Target, an arthropod Elongin-B: MDVFLMIRRHKTTIFTDAKENTSVAELKRMIEGILKVRPHDQKLYNQDNEVMEDENTLQDYGIQMSTAKAQAPAQLGLALRDEHGEFEPLEITPYSSPPDLPEVMKNQEAANGQEQVA

Starting nanobody: DVQLVESGGGSVQAGGSLRLSCAASGKTSGIKIMGWFRQAPGKEREGVAAGNVRYDAAYYADSVKGRFTVSLDNAENTVYLQMNSLKPEDTALYYCAASLGRYFVTNADDGNYYWGQGTQVTVSS

Backbone model:
């Protein structure tokens, strides 16, 4: 079954489709072709920031046709291994916000925050 | 070997609209995603919008969501970008891109894309 993904790291977004039974390893090989980073140097996170293991499928992490739709793709996080061999922290620039936050926080984010990603 | 030809660029006042077109020719049967990038002077090229030729699925950058619409005409091998409510910050050289892969990447120069020559969009305030 077809699922739609937005894989995000810093300011990079990869928009793609996959199958519910696509393995995490297979997804990392696609990312290797795009970003030129070995799968071993990648760490993927699902929508709930759960680490996704290579041998499991997207469906095992809640990515399924009913939730990862063409008009509402699943948001996945990507972290890469740094030059010291440690994974960077998961950090998605809040450039775009999916603000489920209270209105007070919306006001904080409003006009300025876009750029205040710095 | 795919060739892409953009058209539809031009100058418009803020709040106006433009429609970009990009026609693909050559070995087009393998194209799976077509989309648009833009580059403003002094800035890095960024992904703007992309559509999947097989599914009714589209990507939009946050800065254009709700204002721009990408559409594809598979019979004509043509992708369109309808740009509404244009702002001065939309001023840029807009490039069409076609991918044989099933992905669109917003800020990476990927050698798997075919690129058009670019069409200038200028939005005056």

Residues are numbered sequentially along each chain, without an antibody scheme. The site centers on a target strand, T12 to A18. The nanobody's CDR3 pairs with its backbone and reaches across to I34 on a helix, while CDR2 covers the target's F4, M6 and F15. All structures and binding outcomes here are computed, not measured.

The first mutant combines Y59N and T106V in the binder. The predicted verdict: a greatly impaired binder. No reliable pose emerges. Y59 had packed against the target's M6, T13 and F15, and T106 had hydrogen-bonded to the backbone of K11 and T13. Losing either the ring or the hydroxyl could be responsible.

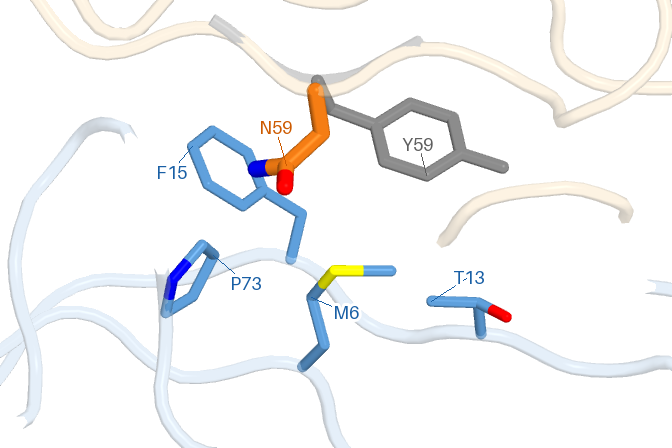
Y59N overlaid on the earlier pose near M6, T13, F15 and P73, with the old side chain gray, the new one orange and target residues blue. In every panel, a dashed line is a polar contact in that particular model; the text counts only contacts that most of the models share.

When A58K is introduced into CDR2, predicted binding improves. Alanine and lysine both only graze the target's F15 and A70, so the contacts do not explain the gain, though the pose does shift. This mutant becomes the current lead.

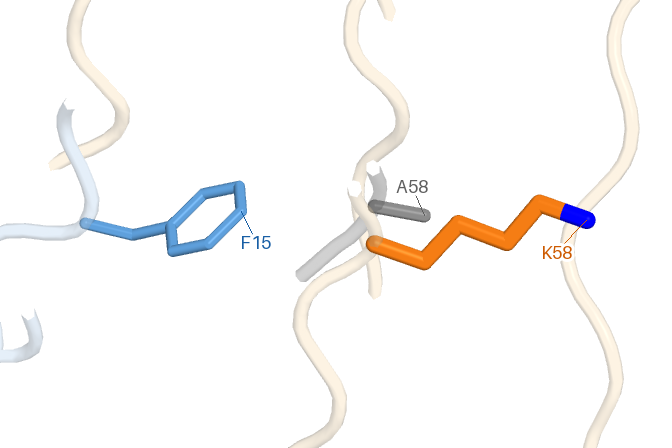
A58K beside the target's F15.

Next is T106I, which sharply diminishes predicted binding. The model cannot place the nanobody with confidence. Isoleucine keeps threonine's branched shape but lacks its hydroxyl, as valine did, suggesting that this position needs a polar group facing the backbone of the target's K11 and T13.

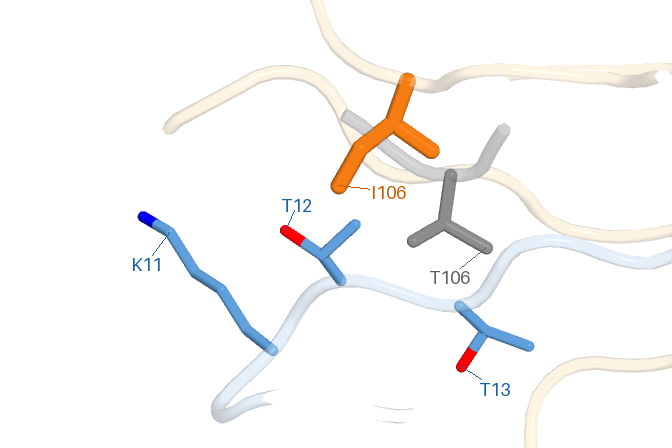
T106I overlaid on the earlier pose, near the target's K11, T12 and T13.

For N52F with Y103W, the prediction is an improved binder. N52 only brushed the target's D17, whereas F52 lies against F4, F15, T16 and D17. W103 keeps the tyrosine's contact with I34 and adds M30. The binder's Y55 stops packing on D2. Both larger rings plausibly bury more nonpolar surface, though their contributions cannot be separated. Both join K58 in the current lead.

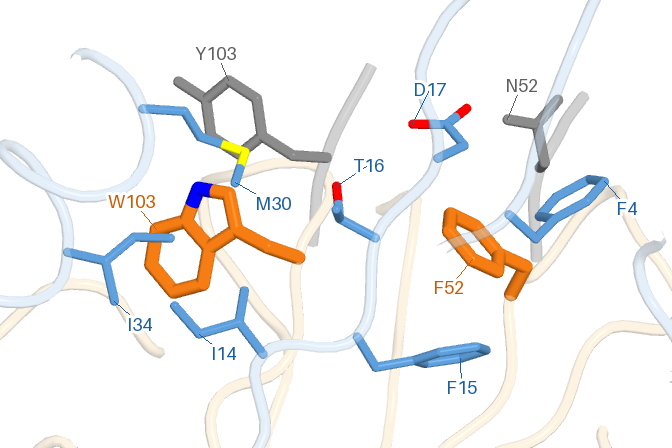
N52F and Y103W among the target's F4, F15, T16, D17, M30 and I34.

Putting F104W into the current lead weakens modelled binding. Either ring packs on the target's F15, the backbone hydrogen bond to that residue persists, and the binder's Y55 even regains D2. The contacts leave the loss unexplained; perhaps the indole fits less comfortably.

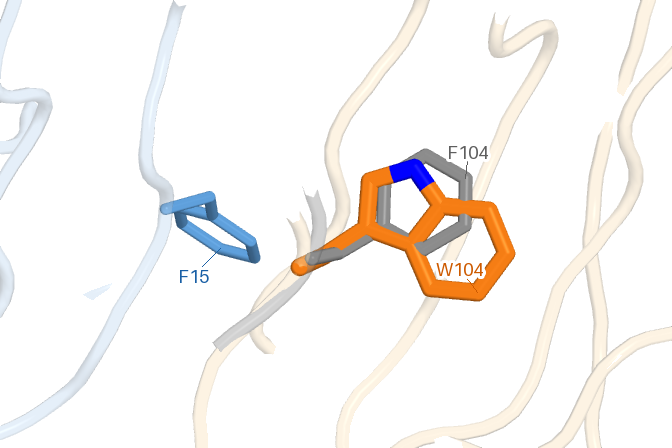
F104W beside the target's F15, with the old binder overlaid on the new pose.

Here the swap is A57D, and predicted binding falls steeply. Aspartate touches the same target residues as alanine, F4 and A70. The likely cost is pressing a carboxylate, which prefers water, against nonpolar neighbors.

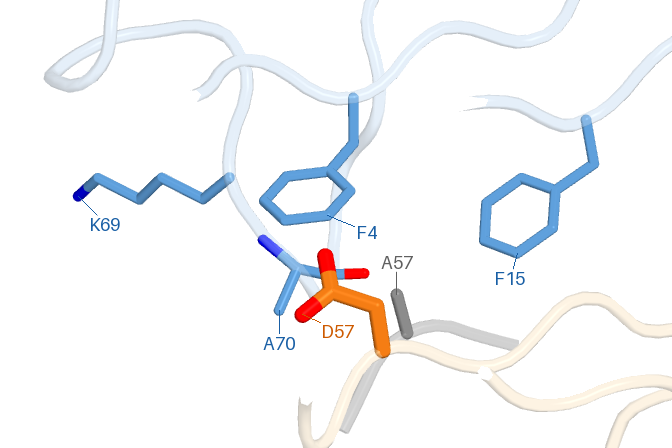
A57D near the target's F4, F15, K69 and A70.

Pairing F104W with T106S gives an impaired binder in the prediction. W104 again retains its contacts with the target's F15, and serine reproduces threonine's hydrogen bonds to K11 and T13. F104W already lost ground alone, so serine need not be at fault. The surviving bonds fit the idea that the hydroxyl matters at 106.

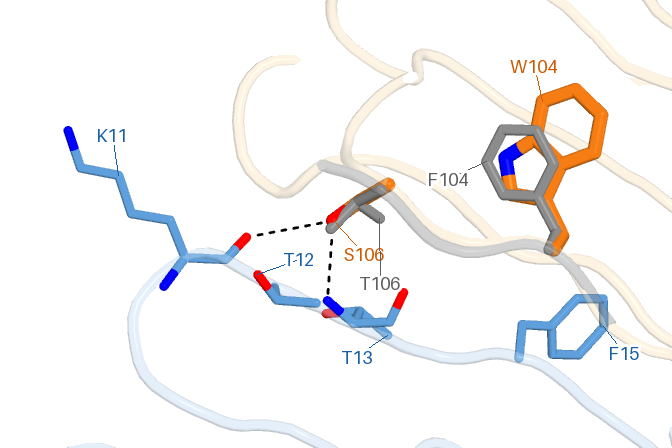
F104W and T106S along the target's K11, T12, T13 and F15.

When Y59N goes into the current lead alone, computed binding is much weaker. Tyrosine spans the target's M6 and F15, but asparagine reaches only F15. The pose shifts and CDR3 loosens: F104 loses its packing on F15, V105 its packing on I34, and T106 its bond to K11. The ring at 59 seems to help seat both loops.

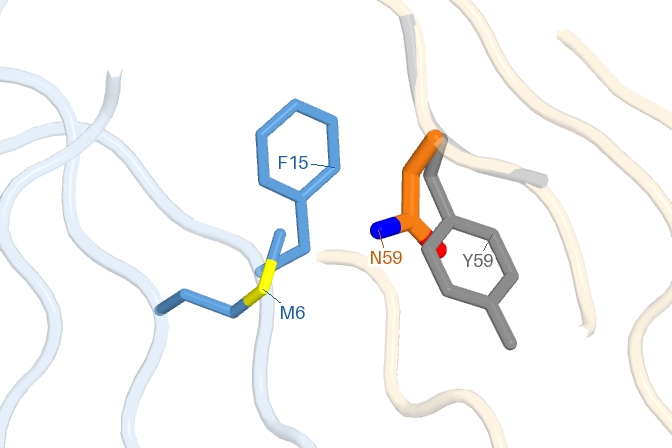
Y59N near the target's M6 and F15, with the old binder overlaid on the new pose.

Now take D110L, which leaves predicted binding essentially unaffected. The aspartate has no consistent partner on the target, while leucine packs against L35. An extra hydrophobic contact here apparently adds little, and the swap is not kept.

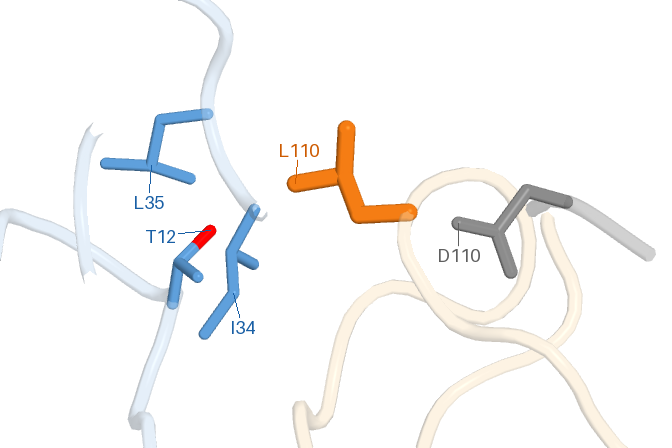
D110L near the target's T12, I34 and L35, with the old binder overlaid on the new pose.

For R102Y with N112A, the computed verdict is a severely impaired binder. There is no dependable pose. R102 had made a backbone hydrogen bond to the target's T16 and a salt bridge with D17, which tyrosine cannot form. N112 had no lasting target contact, so the arginine is the likelier loss, although N112 might support the loop.

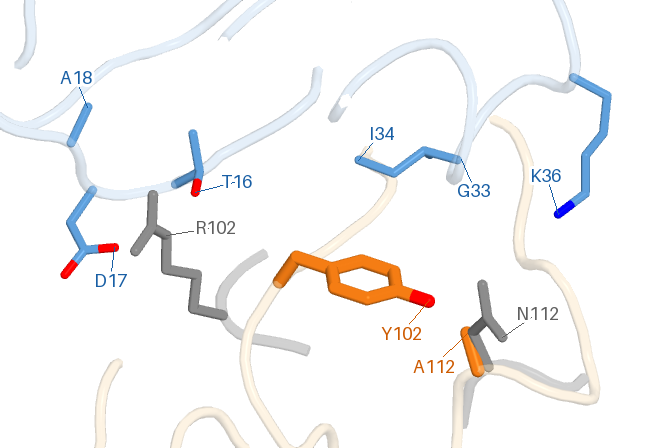
R102Y and N112A overlaid on the earlier pose, with the target's T16, D17, A18, I34 and K36.

With D56G in the current lead, binding is expected to weaken. The backbone hydrogen bond to the target's Q71 disappears, and glycine only skims A70. Its flexibility may let CDR2 drift from the shape that supports that bond.

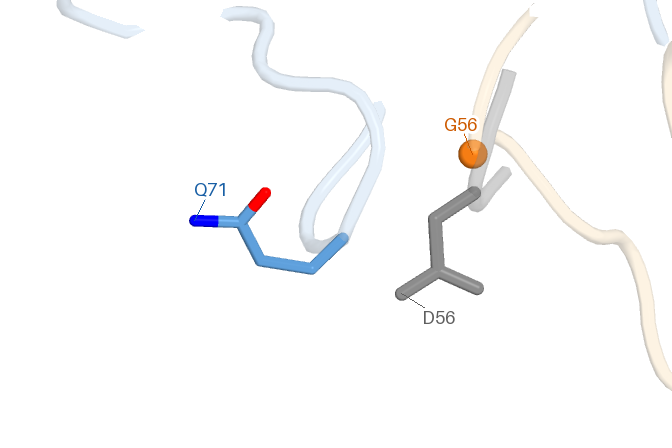
D56G beside the target's Q71.

Turning to V105W, modelled binding is greatly diminished. Valine sits against the target's I14 and I34, and tryptophan adds T12 and L35. But the pose shifts and the binder's T106 loses its bond to K11. The bulky ring probably pushes CDR3 out of position, costing more than its new contacts repay.

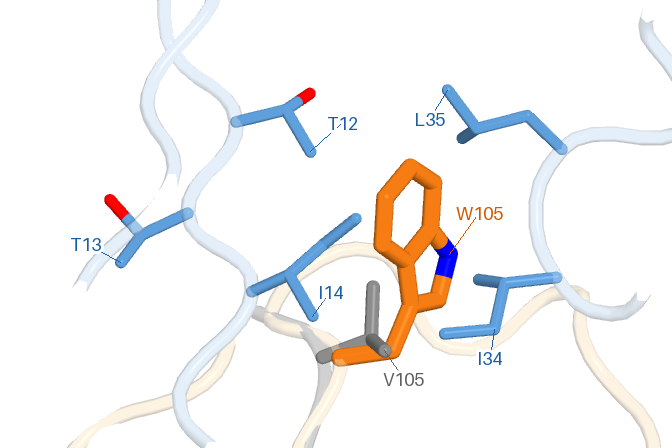
V105W among the target's T12, I14, I34 and L35, with the old binder overlaid on the new pose.

The mutant carrying Y59E and W103Y is predicted to be a far poorer binder. It finds no convincing pose. Glutamate puts a charge where the ring lay on the target's M6 and F15, while position 103 gives up the tryptophan that reached M30. Earlier designs docked with Y103, so suspicion falls mainly on Y59E.

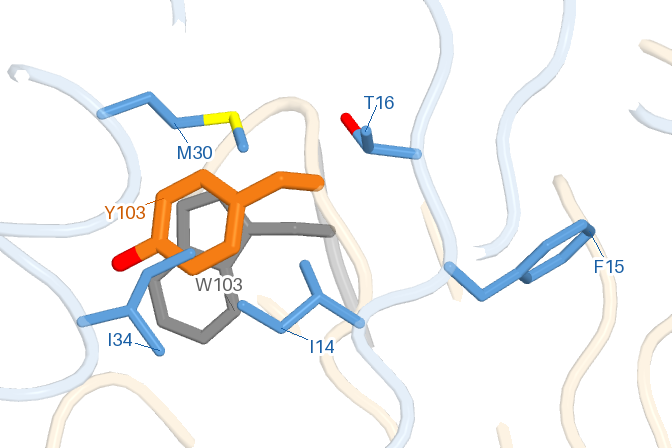
W103Y overlaid on the earlier pose, near the target's I14, F15, M30 and I34.

When D56W and Y59V enter together, predicted binding drops drastically. Again no pose can be trusted. The swaps replace the residue bonded to the target's Q71 and the ring covering M6 and F15. Both positions have suffered from single swaps, so either could contribute.

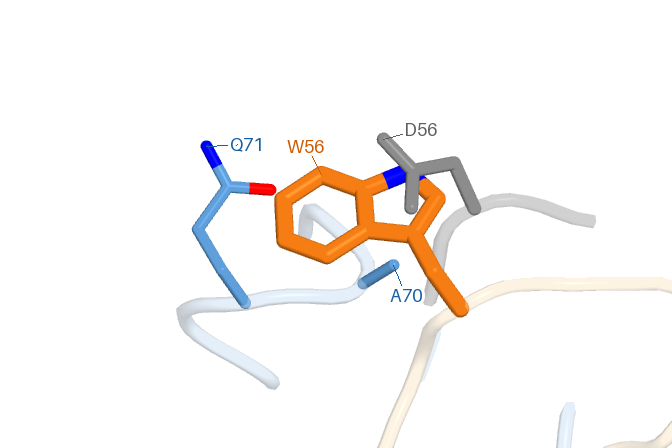
D56W near the target's A70 and Q71.

Here R102L comes with F104Y, and computed binding is far weaker. The complex has no well-defined arrangement. Leucine cannot form the salt bridge to the target's D17, and tyrosine adds a hydroxyl to the ring that packed on F15. The result fits a need for arginine, without isolating it.

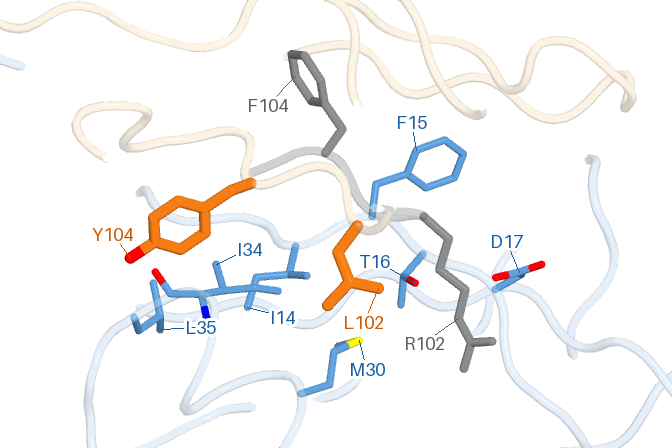
R102L and F104Y overlaid on the earlier pose, near the target's F15, T16, D17 and I34.

The best design overall carries N52F, A58K and Y103W. It is predicted to bind far better than the starting nanobody, with moderate confidence in the modelled interface.

Final nanobody: DVQLVESGGGSVQAGGSLRLSCAASGKTSGIKIMGWFRQAPGKEREGVAAGFVRYDAKYYADSVKGRFTVSLDNAENTVYLQMNSLKPEDTALYYCAASLGRWFVTNADDGNYYWGQGTQVTVSS

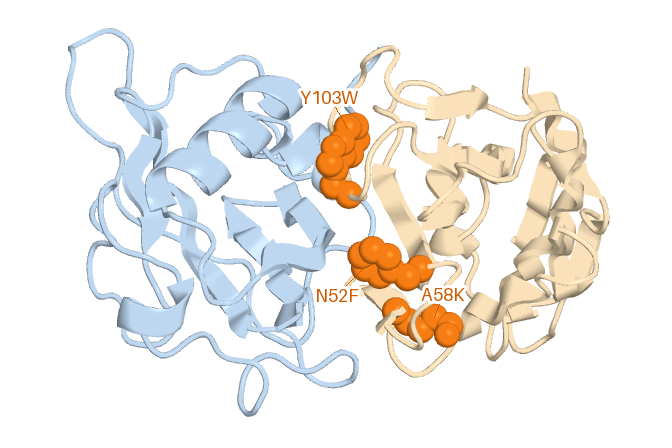
The final complex, with the target pale blue, the binder pale orange and the changed side chains as orange spheres.

Against this target, the predictions favor a CDR3 held along the exposed strand, with nonpolar packing on either side. The binder's F104 and T106 pair with the backbone of the target's F15 and T13. Position 104 does best as phenylalanine, and 106 appears to need a small side chain with a hydroxyl. R102 probably earns its place through the salt bridge to D17. Toward the target's helix, the favored combination is a compact valine at 105 and a tryptophan at 103, the latter tested together with F52.

In CDR2, the predictions favor aromatic rings at 52 and 59 over the target's F4, M6 and F15, alanine at 57, aspartate at 56 near Q71 and, for unclear reasons, lysine at 58. They disfavor a negative charge at 57, losing the ring at 59 or the hydroxyl at 106, and extra bulk at 104 or 105, even when that bulk touches more of the target.